Designing a nanobody against an Ignicoccus AsnC-family regulator

A helix-borne glutamate offers its negative charge amid the leucines and isoleucines of this site, across from a strand carrying three consecutive threonines. The target is an AsnC-family transcriptional regulator from Ignicoccus, or possibly one domain of it.

Target sequence: MARVYLLIKTESGMEEKVYQALKGLDYVSRVDIVTGPYDVIAIFEADSLSKIEDYILNKVRKSEGIRETTTLIALTA

Starting nanobody sequence: QVQLQESGGGLVQAGDSLRLSCAASGRTSSINAMGWFRQAPGKEREFVAASGSRPYYADSVKGRFTISRNNAKNTVYLQMNSLKPEDTAVYYCVAALSLLLIVLNPDGAAPYWGQGTQVTVSS

Predicted starting complex, target first:
Amino acid sequence: MARVYLLIKTESGMEEKVYQALKGLDYVSRVDIVTGPYDVIAIFEADSLSKIEDYILNKVRKSEGIRETTTLIALTA
Amino acid sequence: QVQLQESGGGLVQAGDSLRLSCAASGRTSSINAMGWFRQAPGKEREFVAASGSRPYYADSVKGRFTISRNNAKNTVYLQMNSLKPEDTAVYYCVAALSLLLIVLNPDGAAPYWGQGTQVTVSS
Repeated sequence: MARVYLLIKTESGMEEKVYQALKGLDYVSRVDIVTGPYDVIAIFEADSLSKIEDYILNKVRKSEGIRETTTLIALTA
Repeated sequence: QVQLQESGGGLVQAGDSLRLSCAASGRTSSINAMGWFRQAPGKEREFVAASGSRPYYADSVKGRFTISRNNAKNTVYLQMNSLKPEDTAVYYCVAALSLLLIVLNPDGAAPYWGQGTQVTVSS
């Protein structure tokens, strides 16, 4: 089991669009718009890290409205 | 700690090919992805290619560059064909636990970096 936390800074005014785009995706177990230095947090879970890698790089990285991401990989999953 | 040693850079003419190599040593069990960035004078460092579960390329090099790995030797290769003057840069090897760290968070503490090898493509 693999888990990845994606911490996202969006372009101004794009938080809701990014949230809606992510909330419907495969492997996403949770997504929230948050306060603090990031705007959106998404949690990805799958049976392997490679599935999450492919999905994030092909679908999430190209999403409109994402300015910056920080990737945290769970070592305890 | 992981150490990365690049080789294969040099001076070539436009249209030529070069093959870069990067060998990892040390605690290589913490490496599941390896790849390349480049930095031209006066420009920001940019992603070129990486190999984790599969190869991943920047759009500017697709079709011209091919990344491959020898996992037994912890070595990544970059075959650079049809080189252009715009490819002139210092090429840096990078290694990390995951392709995500290389592509999305290269400036974080998690990736390991080589010292770079110069590639110069003259017109």

All structures and binding effects here are computed, not measured in a laboratory. Numbering runs sequentially along each chain, without an antibody scheme. Each trial applies substitutions to the incumbent, the best binder so far.

Trial 1. We begin with p.Leu101Lys in the binder's CDR3 loop, where the leucine rests against target Ile73. The variant shows poorer predicted binding. It has no reliable placement on the target, perhaps because a charged side chain suits this hydrophobic contact badly.

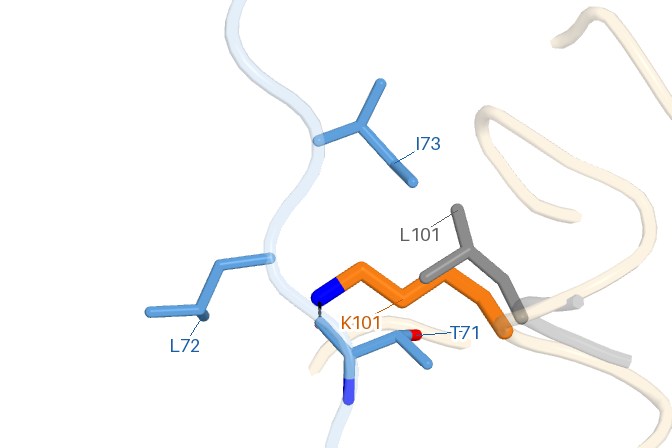
p.Leu101Lys near target Thr71, Leu72 and Ile73, with the old side chain gray, the new one orange and target residues blue. Throughout, dashed lines are the polar contacts of just the one model drawn; a bond that most other predictions lack is treated as absent in the text.

Trial 2. The substitution p.Asn105Asp changes a CDR3 residue that lies against target Thr70 and Thr71, hydrogen-bonding to the Thr71 side chain and the backbone of Thr69 and Thr71. In this model, it appears to leave the binder better at binding, and the variant becomes the incumbent. Aspartate keeps all but the Thr69 bond. Its carboxylate may accept hydrogen bonds from Thr71 more strongly than an amide does.

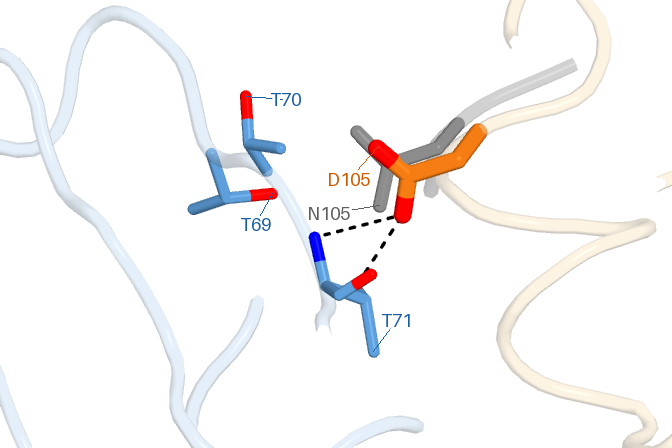
p.Asn105Asp beside target Thr69, Thr70 and Thr71.

Trial 3. In p.Leu100Phe/p.Leu101Gln, the first leucine nestles among target Val4, Glu53, Ile56, Leu57 and Thr71, while the second touches Thr71 and Ile73. With both changes, the complex is predicted to be much less stable. Its arrangement is uncertain. The ring may crowd the pocket, or glutamine may be too polar.

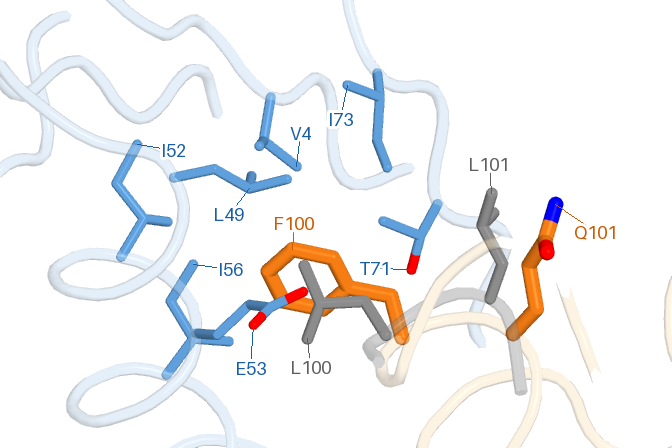
p.Leu100Phe/p.Leu101Gln with target residues including Val4, Ile56 and Ile73.

Trial 4. The pair p.Leu97Gln/p.Leu100Phe alters the same pocket leucine and another CDR3 leucine, which contacts target Ile73. My expectation is that it greatly weakens binding. Again no dependable fit emerges. The shared phenylalanine is a suspect, but both trials also replace a hydrophobic contact with glutamine.

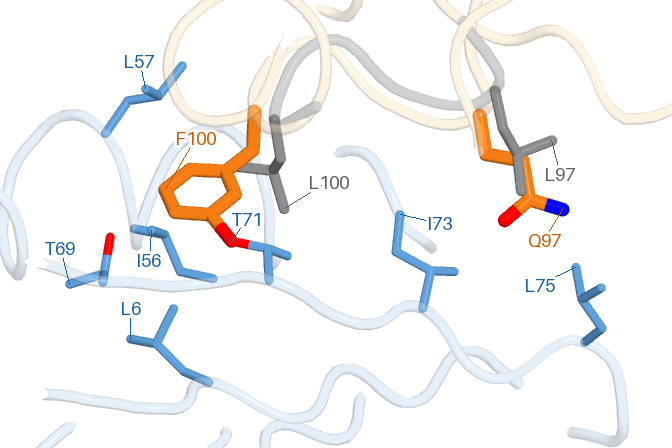
p.Leu97Gln/p.Leu100Phe with target residues including Ile56, Leu57 and Ile73.

Trial 5. With p.Ser53Ala/p.Leu104Ile, we change a CDR2 serine that touches target Ser50 and hydrogen-bonds to Glu53, and a CDR3 leucine lying against target Leu57 and Arg61. This binder underperforms the incumbent in prediction. Its position is unresolved; the missing hydroxyl or isoleucine's branching near the backbone could be responsible.

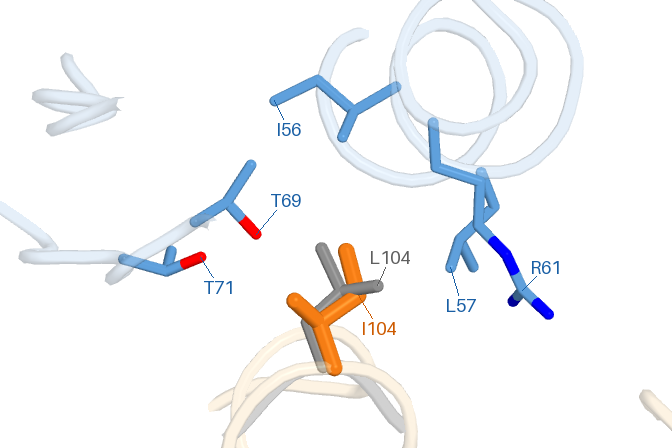
p.Leu104Ile near target Leu57, Arg61 and Thr69.

Trial 6. Next is p.Val103Glu/p.Leu104Asp. Both original CDR3 residues touch target Leu57, and the leucine also meets Arg61. The variant shows poorer modelled binding. No trustworthy complex results. Arg61 could complement an acid, but two carboxylates probably make a poor cover for Leu57.

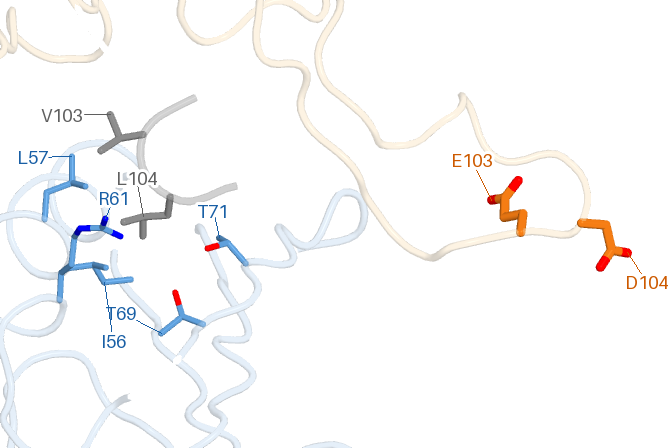
p.Val103Glu/p.Leu104Asp laid onto the earlier design's pose, near target Leu57 and Arg61.

Trial 7. In CDR2, p.Arg54Gly/p.Pro55Thr replaces an arginine that forms a salt bridge with target Asp54 and a hydrogen bond with Asn58, plus a proline without lasting target contact. In this model, the pair appears to improve binding, and both substitutions enter the incumbent. Neither new residue holds a steady contact, so contacts do not explain the gain. A more flexible loop may settle more comfortably.

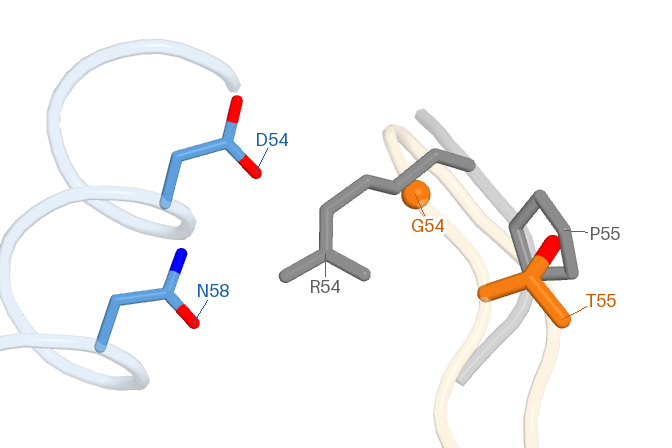
p.Arg54Gly/p.Pro55Thr near target Asp54 and Asn58.

Trial 8. The pair p.Ser98Glu/p.Leu100Ile changes a CDR3 serine hydrogen-bonded to target Glu53, along with the pocket leucine. If the binder acquires both, the complex is expected to be far less stable. The binder cannot be placed with confidence. Glutamate may repel Glu53, and isoleucine may have the wrong shape for the pocket.

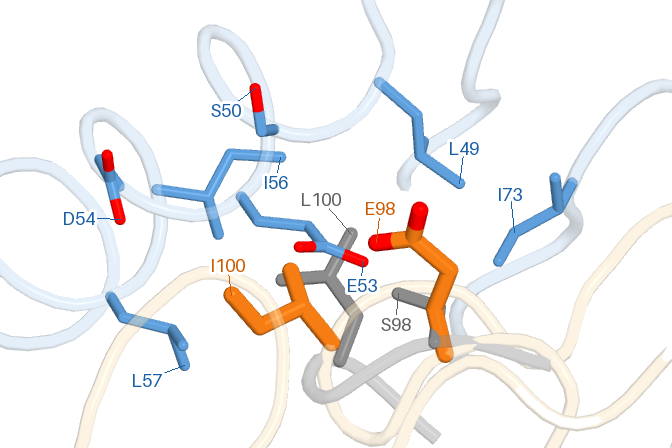
p.Ser98Glu/p.Leu100Ile laid onto the earlier design's pose, near target Glu53, Ile56 and Leu57.

Trial 9. In p.Leu100Asn/p.Asp105Asn, amides replace the pocket leucine and the aspartate bonded to target Thr71. My prediction is that this weakens binding sharply. The docking becomes unreliable. Burying a polar group beside target Val4, Ile56 and Leu57 is plausibly costly, though the reversal at binder position 105 may contribute.

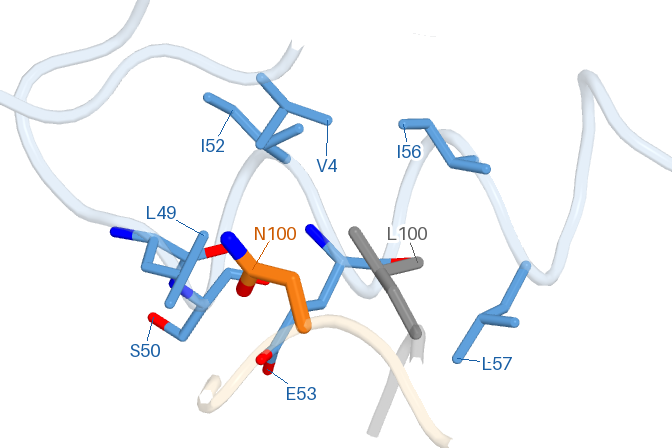
p.Leu100Asn laid onto the earlier design's pose, near target Val4, Ile56 and Leu57.

Trial 10. Consider p.Tyr56Met/p.Ser98Gln. The CDR2 tyrosine leans on target Leu57 and hydrogen-bonds to Asp54 and Asn58; the serine bonds to target Glu53. This binder is predicted to fall far below the incumbent. It has no well-defined position. Methionine lacks the tyrosine's hydroxyl, and glutamine may be too long to replace serine.

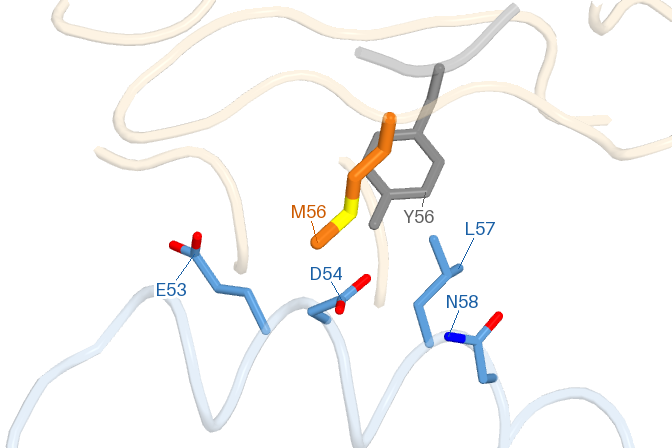
p.Tyr56Met near target Asp54, Leu57 and Asn58.

Trial 11. The single substitution p.Ser53His replaces the serine that touches target Ser50 and bonds to Glu53. The variant shows poorer computed binding. Histidine keeps the Ser50 contact but loses the hydrogen bond, suggesting that a small hydroxyl serves Glu53 best, consistent with the alanine of trial 5.

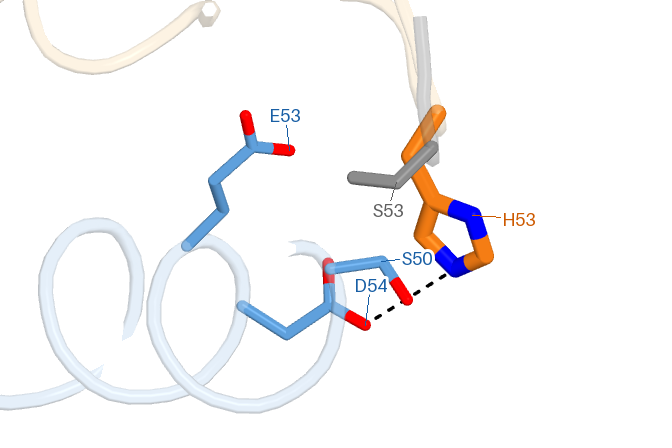
p.Ser53His beside target Ser50, Glu53 and Asp54.

Trial 12. The pair p.Leu100Met/p.Leu104Lys changes the pocket leucine and the leucine against target Leu57 and Arg61. In this model, it appears to leave the binder much worse at binding. No clear binding mode emerges. Lysine may be repelled by Arg61, while flexible methionine may fill the pocket less snugly.

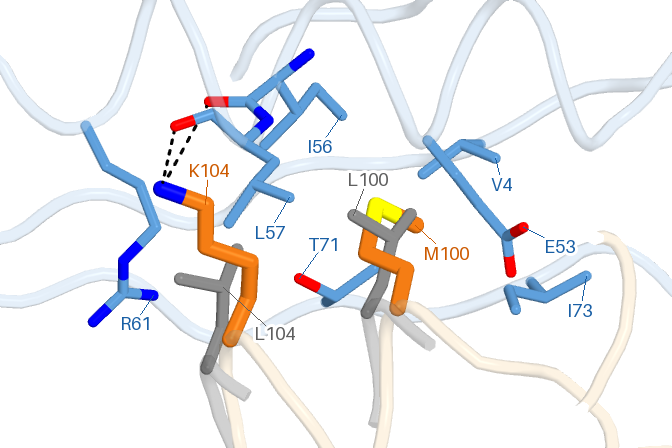
p.Leu100Met/p.Leu104Lys with target residues including Ile56, Leu57 and Arg61.

Trial 13. Now p.Asp105Asn comes alone, changing the residue that touches target Thr70 and bonds to Thr71. With it, the complex is predicted to be less stable. Asparagine keeps the Thr71 bonds and adds one to the Thr69 backbone, so the kind of bond seems to matter more than the number. The drop is smaller than in trial 9, implicating p.Leu100Asn there.

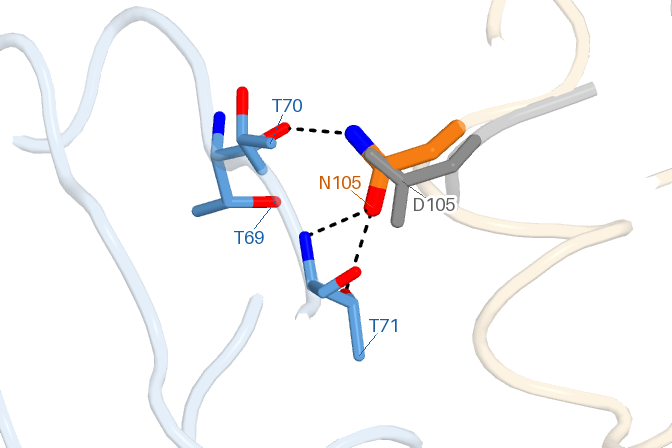
p.Asp105Asn beside target Thr69, Thr70 and Thr71.

Trial 14. In CDR3, p.Leu97Met/p.Asp107Pro replaces a leucine that only grazes target Leu49, Ile73 and Leu75, and an aspartate with no steady contact. My expectation is that the pair greatly strengthens binding, and it joins the incumbent. Methionine settles against Ile73 and Leu75, while Pro107 makes no lasting contact. Binder Leu104 and Asp105 gain contacts with target Thr69, and binder Pro106 with target Glu68. Meanwhile, binder Leu100, Leu101 and Leu104 lose target Val4, Ile73 and Leu57, respectively. Methionine's reach, proline's stiffening of the loop, or both may explain the gain.

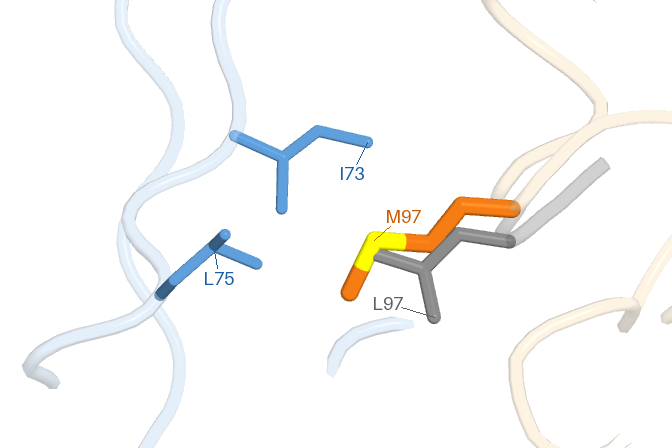
p.Leu97Met beside target Ile73 and Leu75.

Trial 15. The pair p.Ser53His/p.Asp105Gln changes the serine at target Ser50 and Glu53, and the aspartate now bonded to target Thr69 and Thr71. This binder greatly underperforms the incumbent in prediction. Histidine trades the Glu53 bond for one to target Asp54, and glutamine merely brushes Thr69. Binder Tyr56 loses its bond to target Asn58, although Leu100 and Leu101 regain contacts. Histidine alone cost less in an earlier incumbent, so losing the grip on the threonines probably adds to the damage.

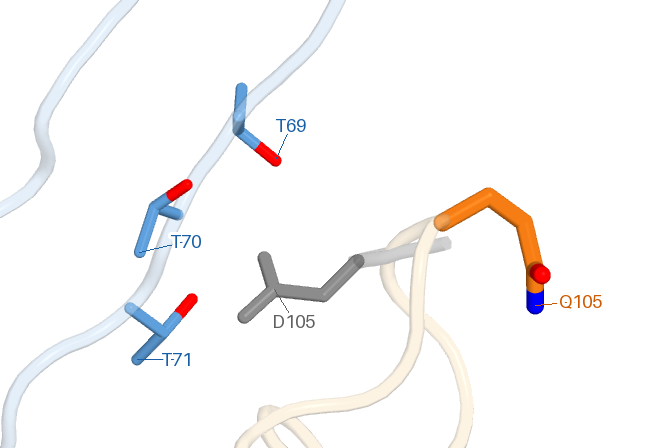
p.Asp105Gln beside target Thr69, Thr70 and Thr71.

Trial 16. In p.Ser98Arg/p.Leu104Ile, the serine bonds to target Glu53 and the leucine touches target Arg61 and Thr69. The variant shows far poorer predicted binding. Its placement is doubtful. Arginine complements Glu53 in charge but may be too bulky, and isoleucine's share cannot be separated.

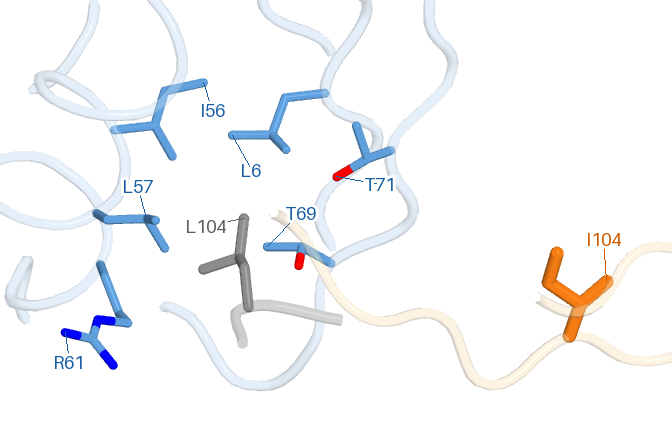
p.Leu104Ile laid onto the earlier design's pose, near target Leu57, Arg61 and Thr69.

The best design overall comes from trial 14 and carries p.Arg54Gly/p.Pro55Thr/p.Leu97Met/p.Asp105Asp's predecessor change, p.Asn105Asp, together with p.Asp107Pro. It is predicted to bind far better than the starting nanobody, with a confidently modelled interface.

Final nanobody sequence: QVQLQESGGGLVQAGDSLRLSCAASGRTSSINAMGWFRQAPGKEREFVAASGSGTYYADSVKGRFTISRNNAKNTVYLQMNSLKPEDTAVYYCVAAMSLLLIVLDPPGAAPYWGQGTQVTVSS

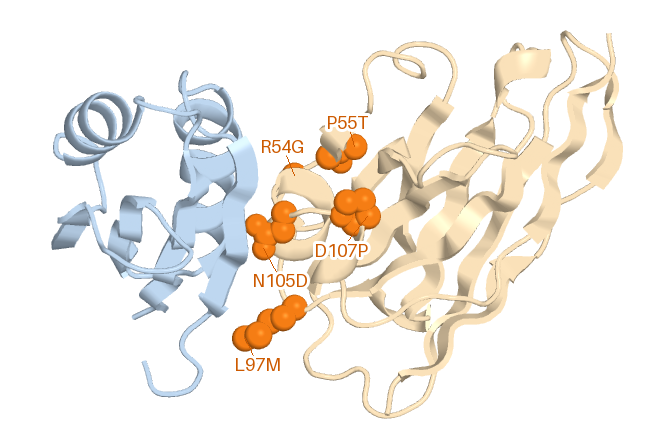
The whole final complex, with the target pale blue, the binder pale orange and side chains that differ from the start as orange spheres.

The predictions favor small hydroxyls at binder positions 53 and 98, which join the backbone of binder Leu99 in bonding to target Glu53. They favor hydrophobic cover for target Leu57 from binder Tyr56, Leu99, Leu100 and Val103, with Leu100 also reaching target Ile56 and Thr71. Along the target's threonine strand, aspartate at binder position 105 is preferred to either amide. Binder Met97 against target Ile73 and Leu75 is favored together with Pro107, and Leu104 is retained beside target Arg61 and Thr69. The salt bridge to target Asp54 appears dispensable.

The predictions argue against charged or polar replacements for the hydrophobic CDR3 residues, longer side chains facing target Glu53, and replacing binder Leu100, although most of that evidence comes from paired substitutions.